A nanobody against Helicobacter HrcA

An arginine projects from a helix near the N-terminus of HrcA, the Helicobacter transcriptional regulator of heat shock genes, and meets acidic side chains from CDR1 of the starting nanobody. The structures and binding outcomes here are all computed, with no affinity measurements behind them.

Target sequence: MSKKDLLLSRVIVEYLKHKEPIGSESLKSLMNTKISSATIRNYFKALADEGLLFQPHVSSGRIPTLGALKSYWYKQLDTKSLVEVDSVKCIQEACFAAELFCAVSVEESNRLCNIQRLQDDKLLLEFERIGITLPFSSALERFLHELKGLEVIDVRKIAHQVRAQSLLDALSCVQSRNLTYFGVGAMAQAYIHNTNEQSFYSIIDGSMFDFLESGMYCEEVLPKGYMAIMQDIKLKTHPDKKTRMLCIGALDRDFAYFYGCIQS

Starting nanobody: EVQLVESGGGLVQAGGSLRLSCAASGFFVDEYYIYWYRQAPGKQRVVVASIDAYDITKYSNSVKGRFTISRDNAKNTVYLQMNSLKPEDTAVYYCARVRLGSSTSVDHWGQGTQVTVSS

Folding the sequences together gives this model.
């Protein structure tokens, strides 16, 4: 890493901890190296020119931009690895301490068992827990026979990929998970000034668990300045069940602290 | 360039003590999870201890109460103080930088330092 990159990393970490603009004197002491004020000012200028730092006021220190925070989290987080967690209570406590929203989805088995044509030109789809009906189509019947034995969550994913809207609508009533969530107020702040509430409802009703792979997401699914992490987890209280966590917060929240608290 | 350099290994009698050092360059040790792993002959690498950016420390059951992980930010160095050493502690010890979200996501390894505990 260059000295400029190391300096940026130090500014970001201190800002995440203290939420205060970082001045050149504070940064000089934090670098614990012989670095001149002129050198620091040159790096501040270079980083500002790259859109990574800014001054909120002419006499204040530096703050990382949203772009700098986004890049920082993309580098720091391994969102594709399995995280072991002792219990949902650990997530709840970490979530409240870090001022984040978290949703935990515990999958329940519900497989497509049978497809049957009914006399009224309808298809009956029998899942383990419920039956649903659709209008008959020979193409739809052939398609669905290829999906026999799959979990309803996987049937939904495939239906979404091929844009089978009538199937998606029919599947809306078929339960595939138990959902618990914490910190709705922290996420709701993103939507106070935003008229697009549809992503808010997809988070609350759990439909995002159907369509998002594990990973980090920002403006693709959230208002500007917010980040979502979809993470595979293993709860020691339910070790045999497939479990995923959706964590959401402002980019300036300390997700590093959150992960340190939840990992067993 | 990110580097981790372990030192302080050697031969020690059972019941003795040894302090390992992990000197880091190219990053700040207080911004990452830093782990100590060990690999006994013919075995897989296993976690021994870790320290995070908030000084939260964790230990494997086999070393808890005997080993202490610590960090000196001024020297950009992480330490493993090993007390009451047993022959079972004989291994190559590795320092590792780990990304957030998994203890299995080591992105940089040190070269390792040999610790041999004689009976």
């Amino acid at each position: 890493m260059s000295k400029k990159d190391l300096l940026l990393s130090r500014v970001i970490v201190e800002y995440l901890k203290h939420k205060e603009p970082i001045g050149s004197e504070s940064l000089k002491s934090l670098m614990n190296t012989k670095i001149s004020s002129a050198t620091i000012r040159n790096y501040f200028k270079a980083l500002a020119d790259e859109g990574l730092l800014f001054q909120p006021h002419v006499s204040s220190g530096r703050i990382p931009t949203l772009g700098a925070l986004k890049s920082y989290w993309y580098k720091q987080l391994d969102t594709k690895s399995l995280v072991e967690v002792d219990s949902v209570k650990c997530i709840q406590e970490a979530c409240f301490a870090a001022e984040l929203f978290c949703a935990v989805s515990v999958e329940e088995s519900n497989r497509l068992c049978n497809i049957q044509r009914l006399q009224d030109d309808k298809l009956l789809l029998e899942f383990e827990r419920i039956g649903i009906t659709l209008p008959f189509s020979s193409a739809l019947e052939r398609f669905l026979h290829e999906l026999k034995g799959l979990e309803v969550i996987d049937v939904r994913k495939i239906a979404h990929q091929v844009r089978a809207q009538s199937l998606l609508d029919a599947l809306s009533c078929v339960q595939s998970r138990n959902l618990t969530y914490f910190g709705v107020g922290a996420m709701a702040q993103a939507y106070i000034h935003n008229t697009n509430e549809q992503s808010f409802y997809s988070i609350i009703d759990g439909s995002m668990f159907d369509f998002l792979e594990s990973g980090m997401y920002c403006e693709e699914v959230l208002p500007k300045g917010y980040m979502a992490i979809m993470q595979d987890i293993k709860l020691k209280t339910h070790p045999d069940k497939k479990t995923r966590m959706l964590c959401i917060g402002a980019l300036d929240r300390d997700f590093a602290y959150f992960y340190g608290c939840i990992q067993s | 360039e990110v580097q981790l350099v372990e030192s302080g290994g050697g031969l020690v009698q059972a019941g003795g003590s040894l302090r390992l050092s992990c000197a880091a360059s190219g990053f700040f040790v207080d911004e990452y999870y830093i782990y100590w792993y060990r690999q006994a002959p013919g075995k897989q690498r296993v976690v021994v201890a870790s320290i995070d950016a908030y000084d939260i420390t964790k230990y494997s059951n086999s070393v808890k109460g005997r080993f202490t992980i610590s960090r000196d930010n001024a020297k950009n160095t992480v330490y493993l103080q090993m007390n009451s050493l047993k022959p079972e502690d004989t291994a190559v010890y590795y320092c590792a930088r780990v990304r957030l979200g998994s203890s299995t996501s080591v992105d940089h390894w040190g070269q390792g330092t040999q610790v041999t505990v004689s009976s």

Numbering is sequential along each chain and follows no antibody scheme. That arginine is target R10. Elsewhere, CDR2 lies against target K17, D254 and Y257, while CDR3 follows the target from K75 to S81. Each candidate makes its swaps in the incumbent, the best binder so far.

1. It seems from the prediction that the G101R variant binds the target far less strongly than the starting design. Binder G101, in CDR3, lightly brushes target residues including D78, V83, Y259 and Q263. With arginine, the binder cannot be placed reliably, and a reasonable inference is that there is too little room for the side chain.

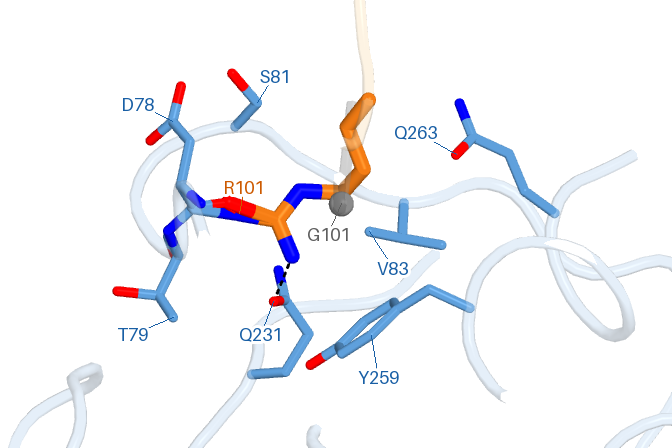
G101R, with the old residue in gray, the new one in orange and target residues including D78, V83, Y259 and Q263 in blue. The close-ups each come from a single predicted structure, whose polar contacts are dashed; the text follows the consensus of the predictions, so the two can differ.

2. For F27Y/S102Q, the predicted binding outlook is strongly negative. Both positions start with only glancing contacts, binder F27 with target L6 and binder S102 with target D78, S81, L82 and Q263. The candidate yields no dependable complex, and such light contacts neither explain the loss nor assign it to one swap.

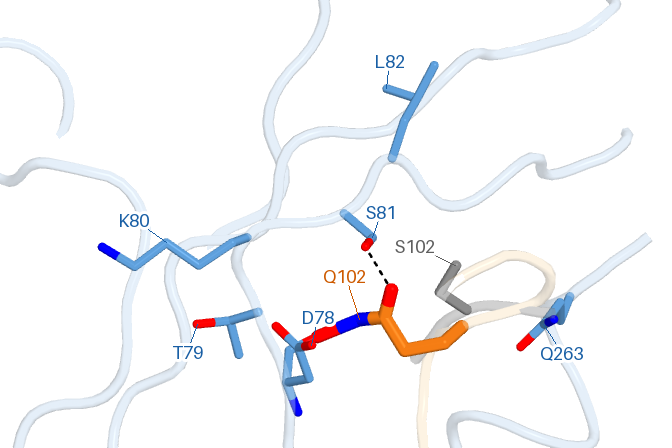
S102Q beside target D78, S81, L82 and Q263.

3. When it comes to G101S/S105Y, modelled binding gets much worse. Binder S105 hydrogen-bonds to target D78 and S81, an arrangement a bulky tyrosine is unlikely to preserve, and binder G101 again acquires a side chain. Either change could be why no clear binding mode emerges.

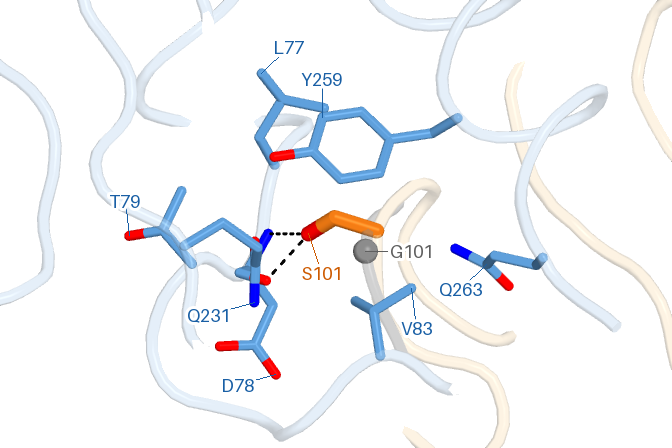
G101S among target L77, D78, V83, Y259 and Q263.

4. D30E/T104L is predicted to render the binder far less potent at binding than the incumbent. Binder D30 forms a salt bridge with target R10, while binder T104 only grazes target S81. Glutamate keeps the charge but carries it farther out, which might spoil the pairing. Without a trustworthy structure, though, the leucine cannot be cleared.

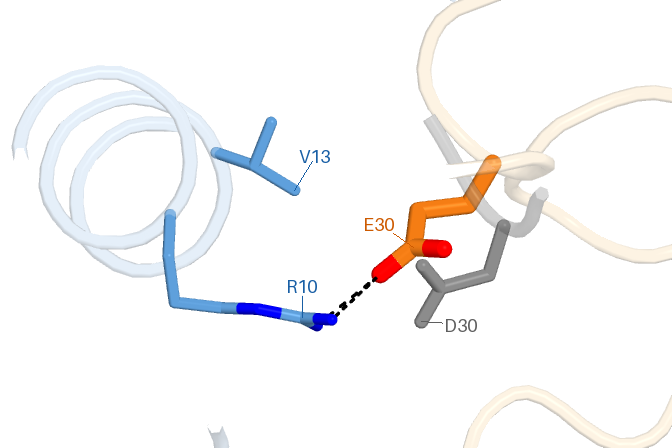
D30E with target R10 and V13.

5. The L100S/G101N variant seems, as computed, to bind far less strongly than the incumbent. Binder L100 pairs its backbone with those of target Q76 and D78 and rests against Q76, L77 and A256. Serine would give up most of that nonpolar surface, and asparagine may crowd the glycine's space. The candidate's placement is uncertain, and the effects cannot be separated.

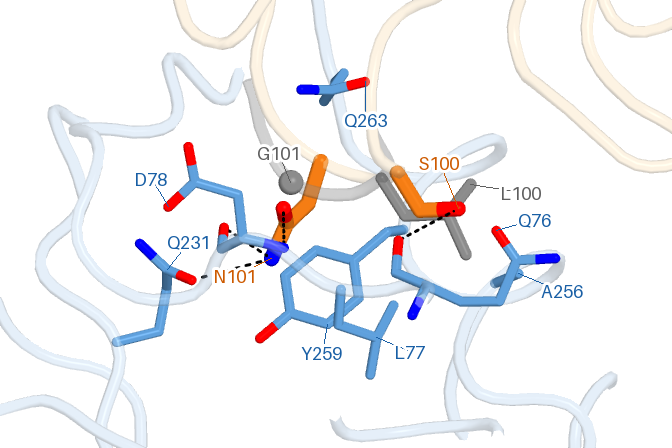
L100S/G101N with target Q76, L77, D78, A256 and Y259.

6. The computed binding outlook for Y32F/S103F is much poorer. Binder Y32 leans on target Q76 and hydrogen-bonds to it, whereas binder S103 hardly reaches target Q263. Removing the tyrosine hydroxyl or adding a large ring to CDR3 might do the damage, but there is no reliable model to decide between them.

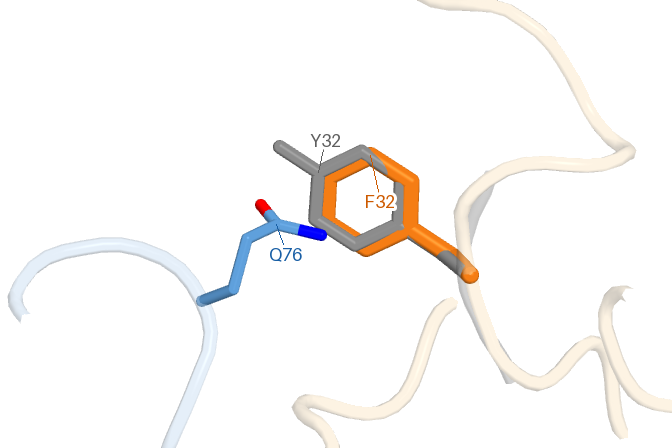
Y32F next to target Q76.

7. With Y54E, predicted binding falls sharply. Binder Y54, in CDR2, lays its ring against target K17, D254 and Y257 and hydrogen-bonds to D254. Glutamate could in principle pair with the lysine, but no convincing complex results. Probably it lacks the necessary flat surface and puts a negative charge too near the aspartate.

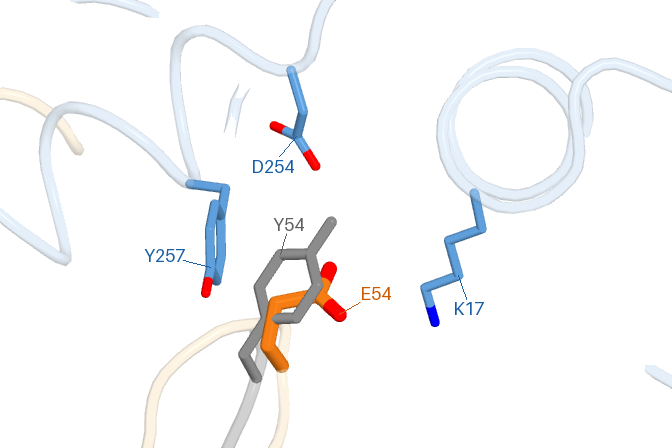
Y54E with target K17, D254 and Y257.

8. F28I is expected to leave the nanobody a far weaker binder than the incumbent. Binder F28, in CDR1, sits against target L6, R10 and M31. Isoleucine is also nonpolar, yet the candidate has no well-defined position on the target, which suggests that hydrophobicity alone is not enough here.

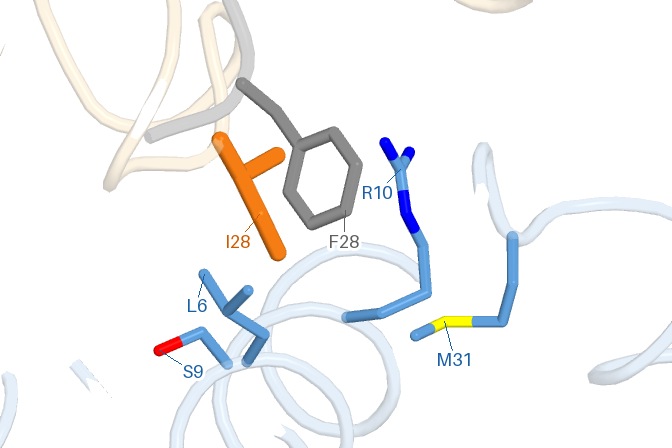
F28I with target L6, S9, R10 and M31.

9. It appears that F28T/Y33D binds far less strongly than the incumbent in the prediction. Besides losing the F28 ring, the binder loses Y33, which covers target G260 and hydrogen-bonds to its backbone and to Q263. A short, charged aspartate is a poor substitute for a donor with that reach. Still, the complex is unresolved and neither swap is isolated.

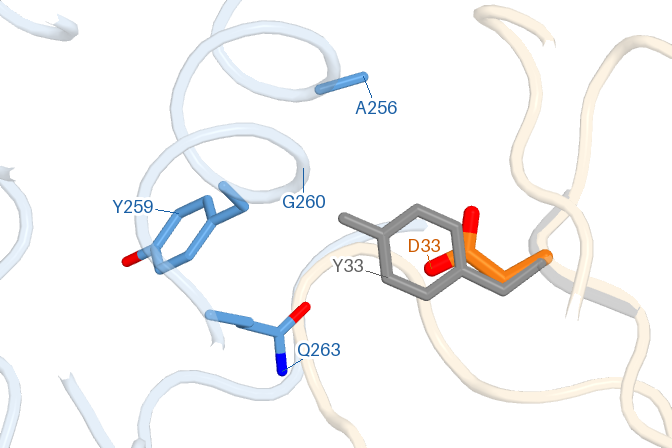
Y33D, laid onto the earlier design's pose, with target A256, Y259, G260 and Q263.

10. The modelled binding outlook for D30Y is negative, though less severely so than for the preceding candidates. Tyrosine cannot replace the salt bridge from binder D30 to target R10, and that loss is the likely cause, although the new contacts cannot be established. The starting design remains the incumbent.

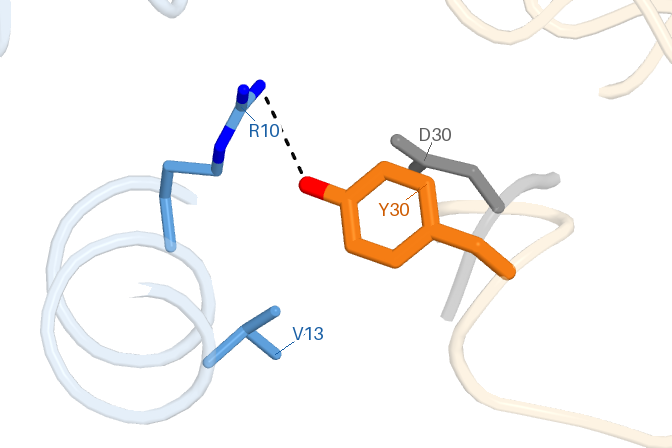
D30Y beside target R10 and V13.

11. Now, when it comes to L100I, predicted binding gets better. Binder I100 retains the backbone pairing with target Q76 and D78 and the contacts with Q76, L77 and A256, and it also reaches Y259. Binder Y33 gains a hydrogen bond to the backbone of target A256. Branching closer to the backbone apparently fits this nonpolar patch better, and the candidate becomes the incumbent.

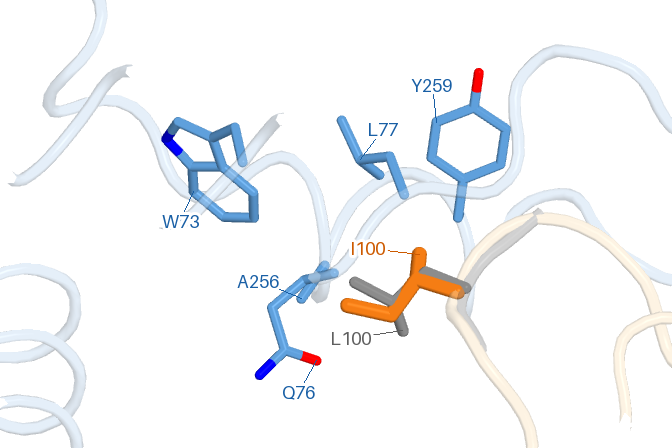
L100I among target W73, Q76, L77, A256 and Y259.

12. F28T is predicted to make the binder far less potent at binding than the new incumbent. Here threonine is tried alone, and again no settled complex emerges. It presumably gives up the ring's contacts with target L6, R10 and M31 while offering little in exchange.

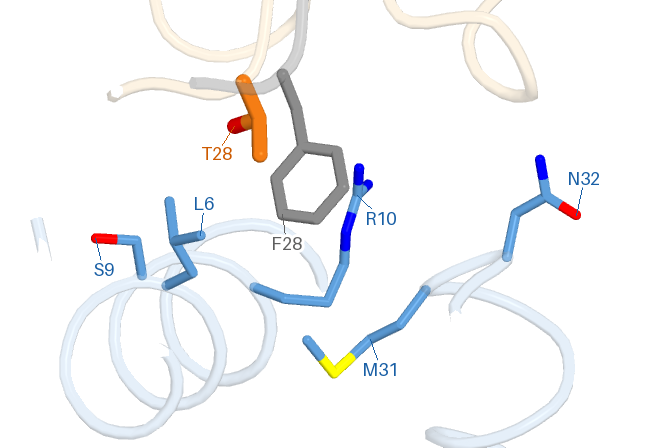
F28T with target L6, R10, M31 and N32.

13. It seems that the F28D/E31I variant, as modelled, binds more strongly than the incumbent. Binder D28 trades the ring's contacts for a salt bridge to target R10 and a contact with N32. Binder I31 gives up the glutamate's salt bridge and hydrogen bonds but lies along target S9, R10 and V13. Binder D30 and framework N76 gain hydrogen bonds to target N32, while binder Y32 parts from target Q76. Relocating the acid may keep the arginine paired while letting a nonpolar side chain cover the helix. Neither swap can be credited alone, and both are carried forward.

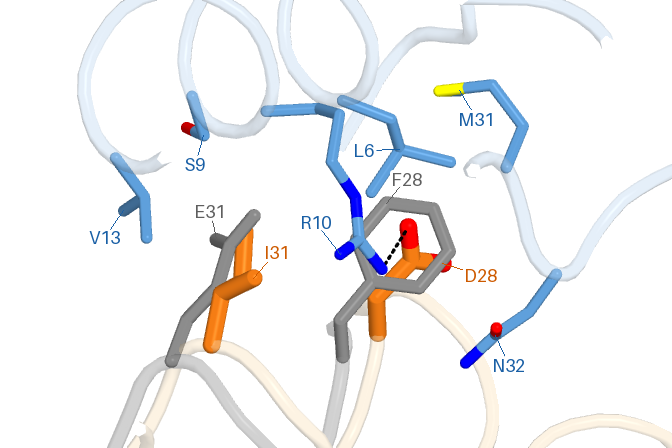
F28D/E31I with target S9, R10, V13 and N32.

14. For D30Q, the expected effect on binding is strongly negative. Binder D30 has a salt bridge to target R10 and a hydrogen bond to N32. Glutamine still touches R10 and hydrogen-bonds to it, but the charge pairing and the N32 bond are gone, and binder D28 also loses contact with N32. Together with the tyrosine and glutamate candidates, this suggests a preference for a short acid. The incumbent stands.

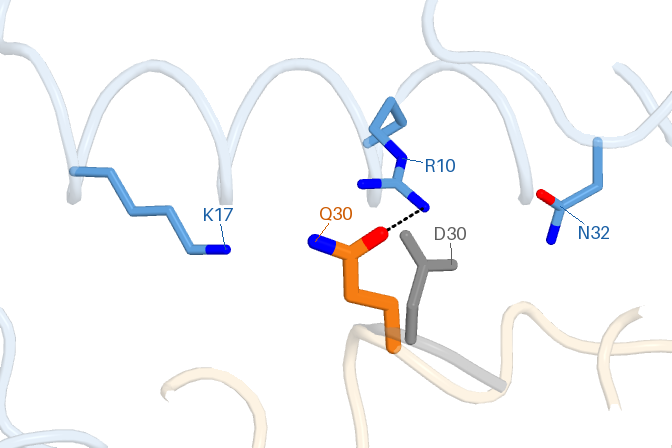
D30Q with target R10, K17 and N32.

15. With D52R, computed binding gets much better. Binder D52, in CDR2, only skims target G260, whereas arginine lies against G260 and Q263 and hydrogen-bonds to the backbones of G260, Q263 and S264. Binder Y33 and I56 also settle against target G260, and binder A53 against target A256. In exchange, binder D28 and D30 lose contacts with target N32, and the A53 backbone loses a hydrogen bond to target K17. The C-terminal end of a helix exposes carbonyl oxygens, which probably suit a long, positive donor far better than an acid. The swap is kept.

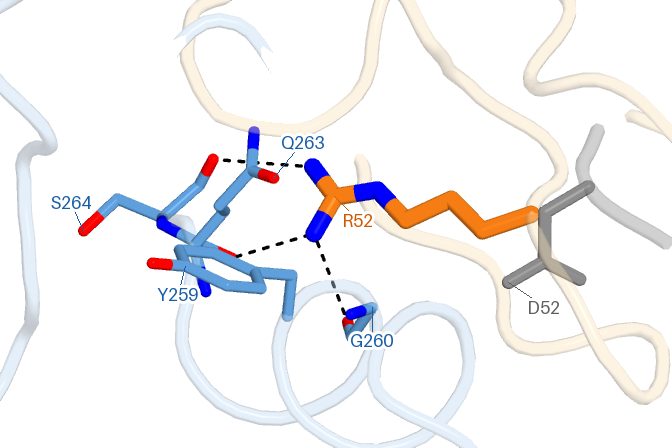
D52R with target Y259, G260, Q263 and S264.

The best design overall carries F28D/E31I/D52R/L100I. Its interface is modelled with confidence, and it is predicted to bind far better than the start.

Final nanobody: EVQLVESGGGLVQAGGSLRLSCAASGFDVDIYYIYWYRQAPGKQRVVVASIRAYDITKYSNSVKGRFTISRDNAKNTVYLQMNSLKPEDTAVYYCARVRIGSSTSVDHWGQGTQVTVSS

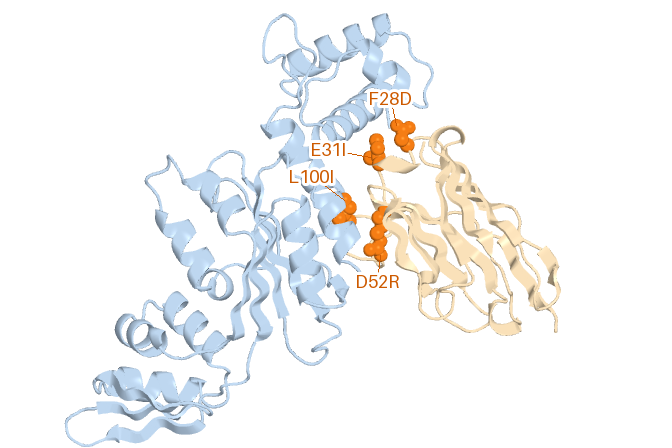
The whole final complex, with the target in pale blue, the binder in pale orange and the side chains that differ from the start as orange spheres.

The predictions favor short acids at binder positions 28 and 30 to pair with target R10, along with isoleucine at 31 against the same helix. The choices at 28 and 31 are supported only as a pair. Toward the target's C-terminus, they favor a binder with arginine at 52 and tyrosine at 33 to hydrogen-bond to the backbone, and tyrosine at 54 against target K17, D254 and Y257. In CDR3, they favor isoleucine at 100, with its backbone paired to target Q76 and D78, followed by glycine at 101.

On the binder, they argue against isoleucine or threonine at 28, a neutral residue at 30, an acid at 52 or 54, and bulk at 101. The swaps at 27, 32, 33 and 102 through 105 fare badly only in combinations, so their individual costs remain unknown.